# Design review: a minibinder for a bacterial alpha/beta hydrolase

A helical tryptophan stands out at this site on a bacterial alpha/beta hydrolase, set among other aromatic residues with a pair of aspartates to one side.

Target sequence: MNIKNQRKNISLLPDGRHFSWYDSGPETGTPVVFCTGAGMSGSAGFGIPYLADNNIRLITPDRPGLGDSSPDAGKSLKSFAADVTFLMQSLGYTRFRAAGFSQGAVYAMALAYYAQVSALALISGQDQFDYPPTRALLSADVIDMQNNARAQPDGFTAWVRENITADWLMNFILNYSGETDLAVYQAADFLPVYRQCMAEAFSQGNEGYTQDLLIAMQEWGFTPEQITCPVSLWYGEKDTSTVHSPDGGKILAGRFPRAEHHLFAEEGGALLWTQSQAILQALACA

Starting 85-residue binder: MTDHEKKRKFLKKARKRREKLKELVEELGEDDEETQEELEEFAEEMIEFSKENGLPEMDREQFKEYYEKGVRAFLFLMTFMLAMI

In silico complex, binder last:
């Protein structure tokens, strides 16, 4: 993962919280806000070598409680969209584009619903598990995880707070990810950056991670049918993560008014980094 | 059978054992002898899988720690892991 010339910034929100964010590529480029996956700080970017040719400025927030962003006890999909809207307006943008990876897809859809997003990309995105056709395809593990997140803050969330660390999550990923994704994660120019990004996400402890997990598993307060900008969906058939989508985003793609569905037979969940140019080109040309 | 194929096959079996353990808790309760026997057997199988596949020592200690804390903690761990894989 090449992060050469990535810039780190800290902004002050109206309520006094610090909002940490990274940017890369030409400052005059088309603004794309990238929402990272679970346990990932904003330093993890994607497609950095392709940003100049696509004329994209990639802006990657640390979500509240991760990295150097202040905690937000009232964190929600709506409040995150408000934080990003404030940041983008302070940079002179009234509209921007958005991308989300894995759990970050839920946040990117929230941006597209609540803010002024002109194009959206969802990469290995978490599906909406409450939608009956999608729910009928879910594994018992995913249904039970959602039920745990909703039913017992004192049970499941206490367990997460007591047990999940950056090291735990990194070791889990490295030992249990599918072969296709491990080839990406274990690359000599990828793994050190991935470890650092995860260490940053947990640098304030795991409360921000825990909130993100719960938020993504709650009712979202909007539906894909309400997102009217162009959407590109990117899934790999070799993705082993059962919390992403039970059908490679096929049902989900049909729910957006304006969608392009890309399903790759030989890609895993890490196709964010192996298809970065195609994803950025779709965002640039929308 | 490749190491990747061994992991995939084992995790499919682990999903079935998680479902069985969950059913035992619901039908018989956490403290029932049959529930506790299934908990111990499932946790030991996860520990042995970790050892046989060269997985970190931390994973083996984590499985042991969780089943000693009780069946609910172990079910949270297994549900989290299997949903995230």
């Amino acid at each position: 993962m090449n992060i050469k010339n990535q810039r780190k910034n800290i902004s002050l929100l109206p309520d006094g919280r610090h909002f940490s964010w990274y940017d890369s590529g030409p400052e005059t480029g088309t603004p794309v806000v990238f929402c990272t996956g679970a346990g990932m700080s904003g330093s993890a970017g994607f497609g950095i070598p392709y940003l100049a040719d696509n004329n994209i400025r990639l802006i990657t927030p640390d979500r509240p409680g991760l990295g150097d962003s202040s905690p937000d006890a009232g964190k929600s999909l709506k409040s995150f969209a408000a934080d990003v809207t404030f940041l983008m307006q302070s940079l002179g943008y009234t509209r921007f584009r958005a991308a989300g990876f894995s759990q970050g897809a839920v946040y990117a859809m929230a941006l597209a619903y609540y803010a002024q997003v002109s194009a959206l990309a969802l990469i290995s995105g978490q599906d909406q598990f409450d939608y009956p056709p999608t729910r009928a395809l879910l594994s018992a593990d995913v249904i039970d995880m959602q039920n745990n997140a909703r039913a017992q803050p004192d049970g499941f969330t206490a367990w997460v707070r007591e047990n999940i660390t950056a090291d735990w999550l990194m070791n889990f990923i490295l030992n249990y990810s599918g072969e296709t994704d491990l080839a990406v994660y274990q690359a000599a120019d990828f793994l050190p950056v991935y470890r650092q990004c995860m260490a940053e996400a947990f640098s304030q402890g795991n409360e921000g991670y825990t909130q993100d997990l719960l938020i993504a598993m709650q009712e979202w307060g909007f539906t894909p049918e309400q997102i009217t900008c162009p959407v590109s969906l990117w899934y790999g058939e070799k993705d082993t993560s059962t919390v992403h989508s039970p059908d490679g985003g096929k049902i989900l793609a049909g729910r957006f008014p304006r969608a392009e569905h890309h399903l790759f037979a030989e890609e895993g969940g890490a196709l964010l980094w192996t298809q970065s140019q195609a994803i950025l080109q779709a965002l640039a040309c929308a | 059978m490749t190491d990747h194929e061994k992991k995939r096959k084992f995790l499919k079996k682990a999903r079935k054992r998680r479902e069985k353990l969950k059913e035992l808790v619901e039908e018989l309760g956490e403290d029932d002898e049959e529930t506790q026997e299934e908990l111990e057997e499932f946790a030991e199988e996860m520990i042995e899988f970790s050892k046989e596949n060269g997985l970190p020592e931390m994973d083996r200690e984590q499985f042991k720690e969780y089943y000693e804390k009780g069946v609910r903690a172990f079910l949270f761990l297994m549900t989290f892991m299997l949903a995230m894989i």

All structures and outcomes here come from computation, not experiment. Each design is compared with the baseline, the best binder so far. Substituted residues belong to the binder, and the partners they contact belong to the target.

## 1. Arg18Glu, Phe76Tyr, Ile85Val

Arg18 in helix 1 forms salt bridges with target Asp141 and Asp144. Phe76 in helix 4 rests against Phe156 and Trp159, and the terminal Ile85 against Phe172 and Tyr176.

The substitutions render the binder far less potent in prediction, with no reliable bound arrangement. Repulsion between Glu18 and the aspartates is plausible, though the other changes may contribute.

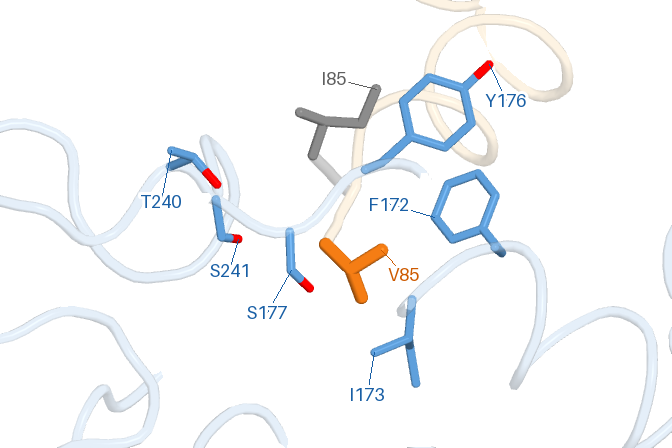
Ile85Val, with the old side chain gray, the new one orange, and target residues including Phe172 and Tyr176 blue. Throughout, dashed lines are the polar contacts of just the one model drawn; the discussion ignores those that don't recur across predictions.

## 2. His4Asp, Lys7Leu, Asp59Phe

In helix 1, His4 grazes target Gly178 and Glu179, while Lys7 hydrogen-bonds to the Asn175 backbone. Asp59 in helix 3 just reaches Tyr176.

When it comes to this trio, predicted binding gets better, making it the baseline. Phe59 packs against Trp168, Asn171 and Phe172, Leu7 meets Tyr176, and Asp4 hydrogen-bonds to the Glu179 backbone despite their like charges. Covering aromatic surface with nonpolar side chains probably helps, but no substitution is tested alone.

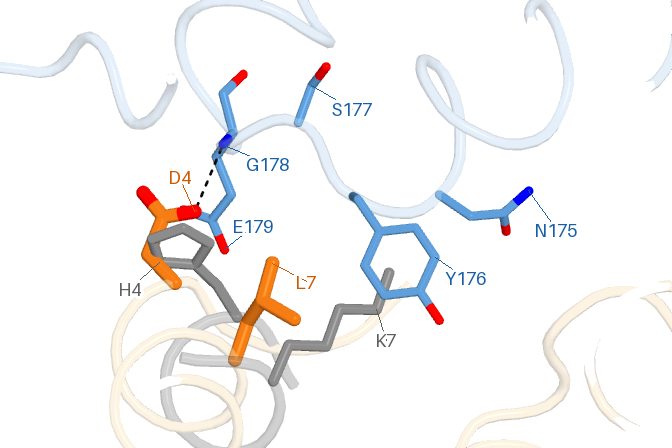
His4Asp and Lys7Leu beside target Asn175, Tyr176 and Glu179.

## 3. Met1Asn, Met81Gly, Met84Phe

Met1 has no lasting contact. In helix 4, Met81 lies against target Trp168, Phe172 and Tyr176, and Met84 against Met145, Phe172 and Val243.

With these substitutions installed, the binder is expected to prove far inferior, and it cannot be placed confidently. Glycine probably leaves a cavity and loosens the helix, while a rigid phenylalanine may not fit where methionine does.

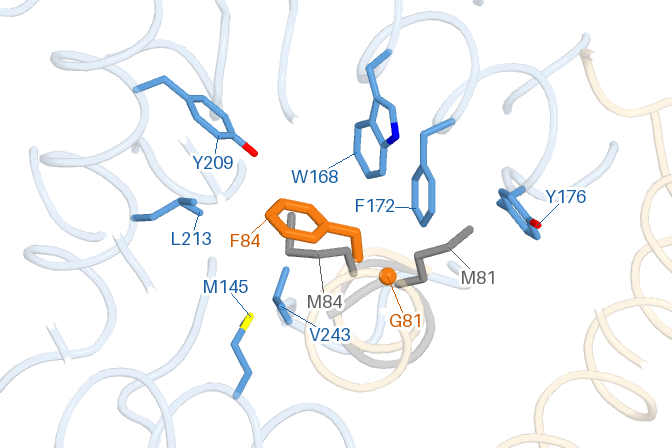
Met84Phe and Met81Gly among target Met145, Trp168, Phe172 and Tyr176.

## 4. Pro56Glu, Tyr66Asp

Loop residue Pro56 touches target Asn171 and Asn175. Tyr66 in helix 3 both packs and hydrogen-bonds with Trp159 and Asn163.

The summary for this pair is a large predicted setback. Neither new residue holds a contact, and the binder shifts. Losing the tyrosine's reach or the proline's rigidity could be responsible, as could adding negative charge near an acidic site.

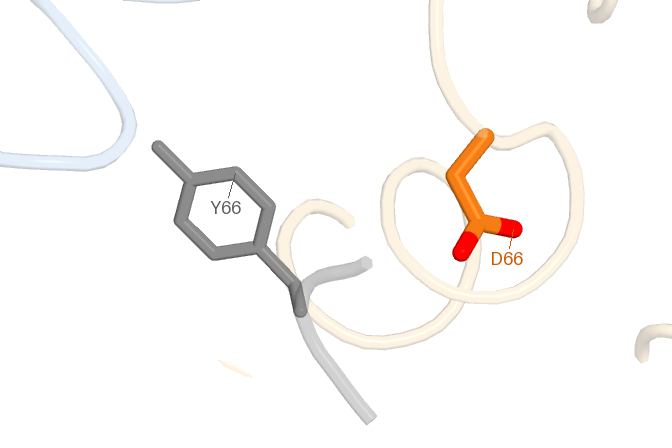
Tyr66Asp, with the old binder laid onto the new pose and no target residue near enough to draw.

## 5. Leu7Met, Phe76Met

Leu7 contacts target Tyr176, while Phe76 spans Asn148, Phe156 and Trp159.

For predicted binding, the pair is inconsequential, and neither substitution is kept. Met7 retains Tyr176, and Met76 contacts only Trp159. Both positions seem to tolerate another nonpolar side chain.

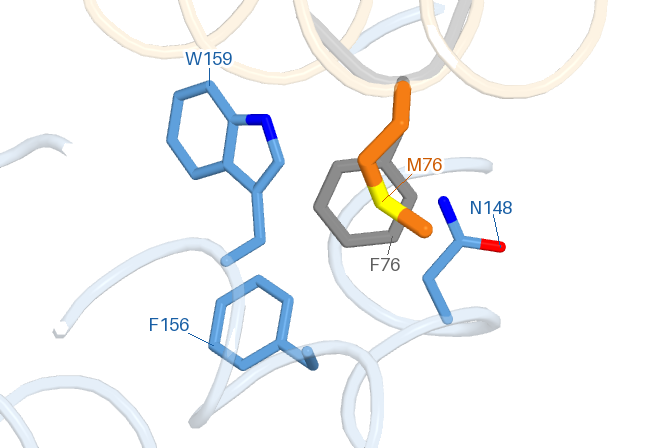
Phe76Met beside target Asn148, Phe156 and Trp159.

## 6. Asp4Leu, Leu55Met

Asp4 lies against target Gly178 and Glu179, and loop residue Leu55 against Asn175 and Tyr176.

These substitutions leave the binder about equally potent in prediction, so the baseline stands. Leu4 touches Lys238 and hydrogen-bonds through its backbone to Glu179, while Met55 keeps the leucine's partners. Comparable contacts appear to replace those lost.

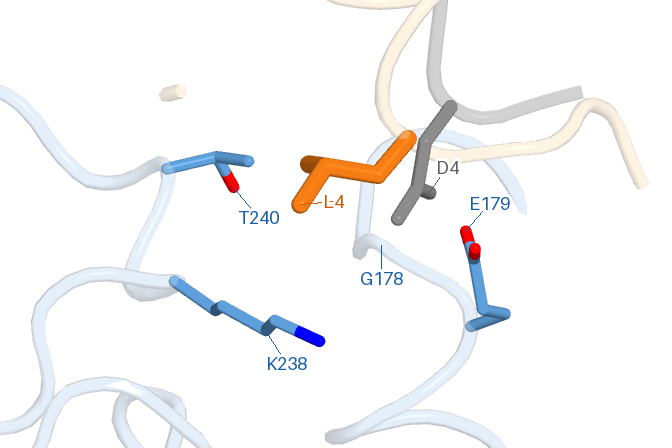
Asp4Leu near target Gly178, Glu179 and Lys238.

## 7. Asp3Lys, Leu55Ile

Asp3 in helix 1 sits near the like charge of target Glu179. Leu55 touches Asn175 and Tyr176.

With this pair, modelled binding gets better, and the design becomes the baseline. Lys3 has no steady partner, and Ile55 keeps Tyr176. Binder Arg8 now hydrogen-bonds to the Tyr176 backbone and lies against Thr240. Relieved repulsion and the newly engaged arginine may explain the gain, which cannot be assigned to either substitution.

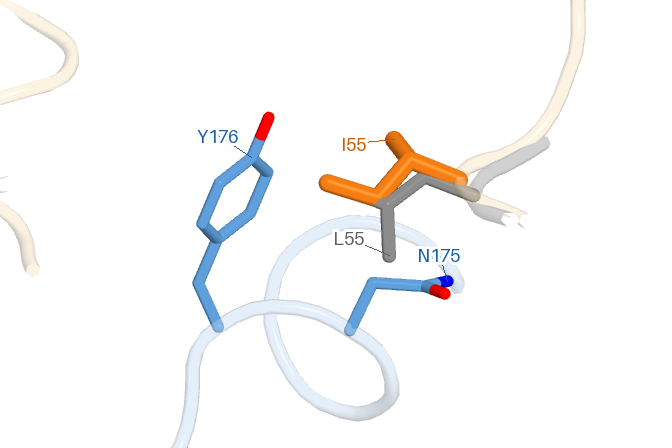
Leu55Ile beside target Asn175 and Tyr176.

## 8. Arg8Glu, Arg18Leu

Both arginines project from helix 1: Arg8 engages target Tyr176 and Thr240, and Arg18 pairs with Asp141 and Asp144.

With both replaced, the binder is predicted to be inferior. Glu8 disengages, and Leu18 only brushes Asp141. The lost salt bridges and backbone hydrogen bond are likely causes, consistent with design 1, which also removes Arg18.

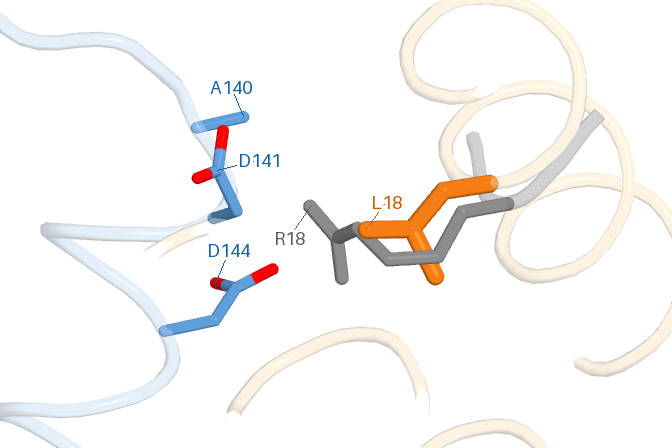
Arg18Leu near target Ala140, Asp141 and Asp144.

## 9. Ile55Met, Met58Asn

Ile55 rests on target Tyr176, and Met58 in helix 3 covers Trp168 and Asn171.

In summary, the pair is a computed setback. Met55 reaches Asn175 and Tyr176, but Asn58 scarcely meets Trp168, and binder Arg8 loses its contacts. Because Met55 is tolerated in design 6, suspicion falls on the shorter, polar Asn58, although giving up isoleucine may also matter.

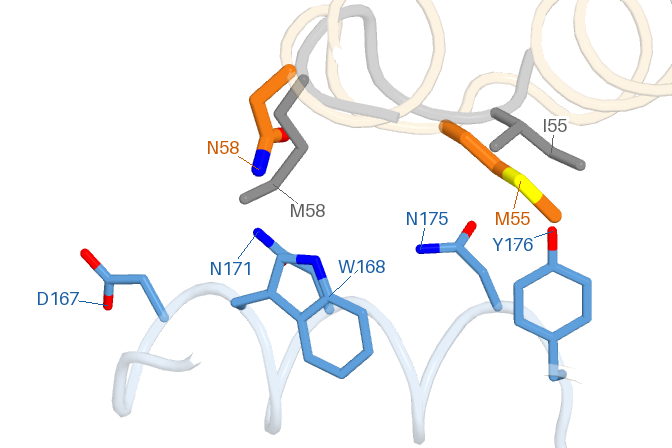
Ile55Met and Met58Asn beside target Trp168, Asn171, Asn175 and Tyr176.

## 10. Pro56Arg, Ala83Asn

Pro56 touches target Asn175. Ala83 in helix 4 nestles against Asp141, Val142 and Met145.

For binding, these substitutions are predicted to be harmful. Arg56 adds hydrogen bonds with Asn171 and Asn175, but Asn83 keeps only Met145 of the alanine's packing partners, and binder Arg18 loses its salt bridge to Asp141. Asparagine may crowd a tight space, or the loop may need proline's stiffness.

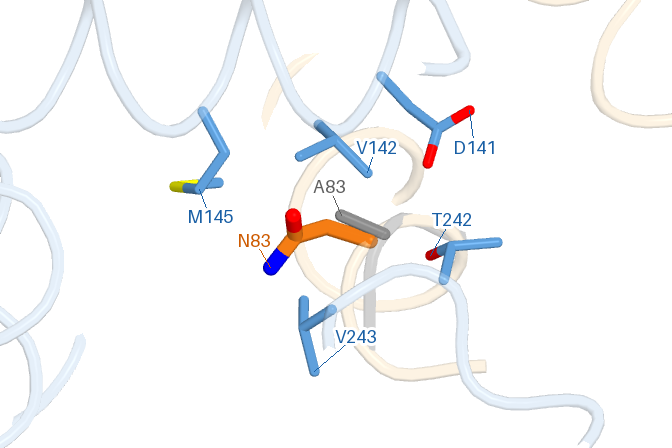
Ala83Asn among target Asp141, Val142, Met145 and Thr242.

## 11. Met58Glu, Phe59Gln, Ile85Leu

Met58 and Phe59 share target Trp168 and Asn171, with Phe59 also reaching Phe172. Ile85 contacts Phe172 and Tyr176.

The changes render the binder less potent in prediction. Glu58 has no stable contact and Gln59 only skims the surface, whereas Leu85 retains both aromatic partners. The polar replacements in helix 3 therefore look the likelier cause.

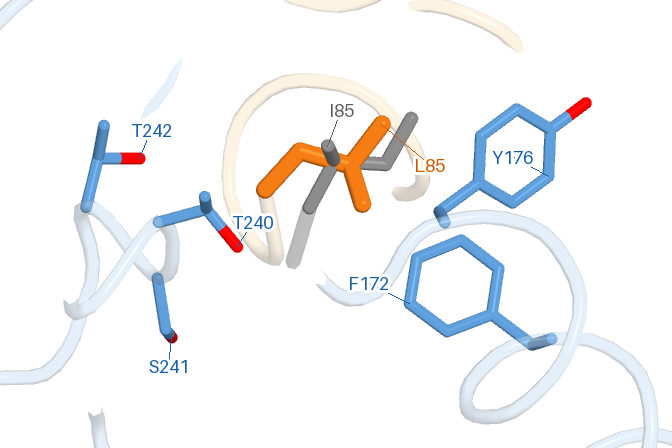
Ile85Leu beside target Phe172, Tyr176, Ser241 and Thr242.

## 12. Phe59His, Phe76Gln

Phe59 sits against target Trp168, Asn171 and Phe172, and Phe76 against Asn148 and Phe156.

When these phenylalanines are exchanged, predicted binding gets worse. His59 still meets Trp168 and Phe172, Gln76 lies against Trp159, and binder Arg8 disengages. Polar groups cost more to remove from water, which may make them poorer partners here even when contact persists.

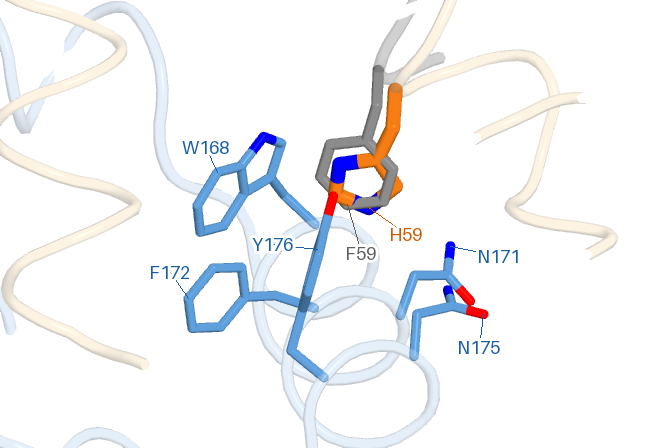
Phe59His beside target Trp168, Asn171 and Phe172.

## 13. Met58Asn, Lys69His, Ala83Lys

In helix 3, Met58 contacts target Trp168 and Asn171, and Lys69 grazes Glu162. Ala83 fits against Asp141, Val142 and Met145.

With these substitutions in place, the binder is expected to be far inferior. No dependable complex emerges, so contacts cannot explain why. A long lysine may overfill the alanine's space, echoing design 10, while Asn58 is already suspect from design 9.

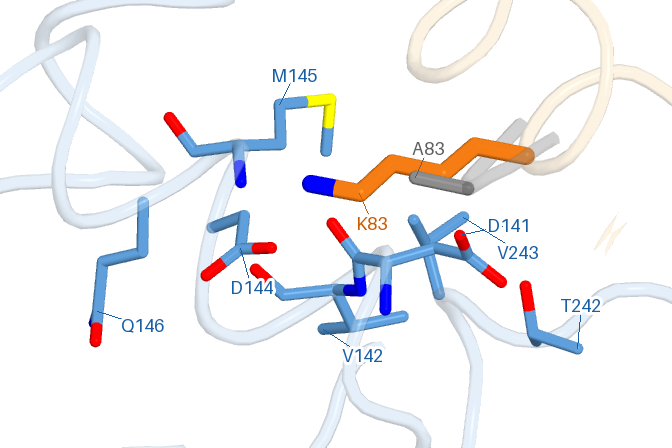
Ala83Lys, with the variant laid onto the earlier design's pose, near target Asp141, Val142 and Met145.

## 14. Asp4Glu, Arg8Glu, Leu82Asp

Asp4 contacts target Glu179, Arg8 engages Tyr176 and Thr240, and Leu82 in helix 4 lies against Asp141.

The set amounts to a large predicted setback. Glu4 behaves much like aspartate, but Glu8 loses contact and Asp82 puts negative charge beside Asp141, which loses its salt bridge with binder Arg15. Repulsion there probably compounds the loss of Arg8.

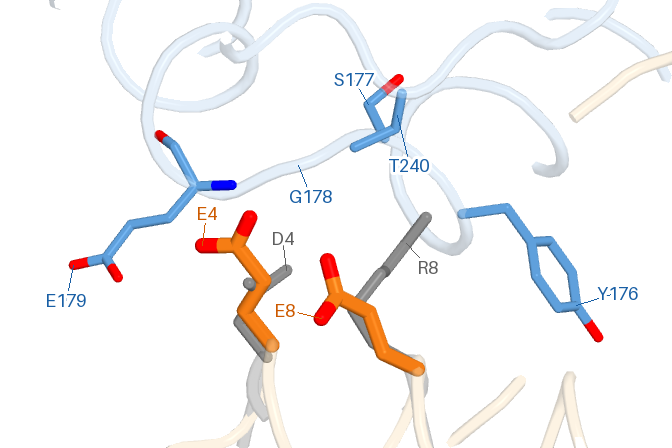
Asp4Glu and Arg8Glu near target Tyr176, Glu179 and Thr240.

## What the target wants from a binder

Design 7 is the best overall, carrying Asp3Lys, His4Asp, Lys7Leu, Leu55Ile and Asp59Phe. Its interface is confidently modelled, and it is predicted to bind far better than the start.

Final sequence: MTKDEKLRKFLKKARKRREKLKELVEELGEDDEETQEELEEFAEEMIEFSKENGIPEMFREQFKEYYEKGVRAFLFLMTFMLAMI

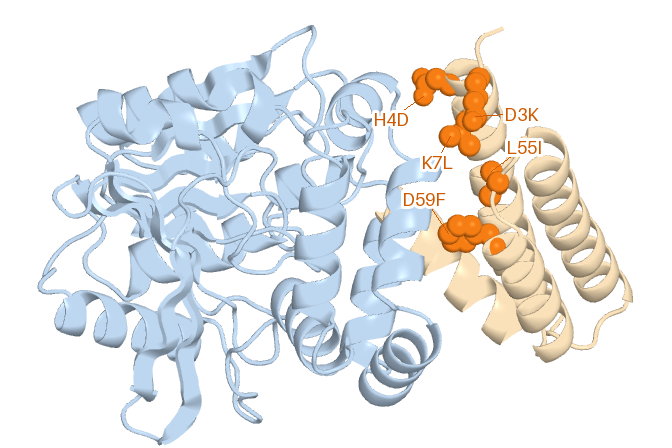
The final complex, with the target pale blue, the binder pale orange, and side chains that differ from the start as orange spheres.

The predictions favor nonpolar cover for the target's aromatic surface, especially Trp168, Phe172 and Tyr176. Binder Phe80, Met81, Met84 and Ile85 form the core, extended by Leu7, Ile55, Met58 and Phe59. Binder Tyr66 supplies a ring with a hydrogen-bonding hydroxyl, position 76 accepts phenylalanine or methionine, and position 83 appears best kept small.

They also favor basic side chains along helix 1: binder Arg15, Arg18 and Lys22 face target Asp141 and Asp144, and binder Arg8 reaches the target backbone.

Because the substitutions come in groups, these preferences remain inferences. The predictions disfavor acids at binder positions 8, 18, 66 and 82, polar replacements at 58, 59 and 76, bulk at 83, and removal of Pro56 or the core methionines.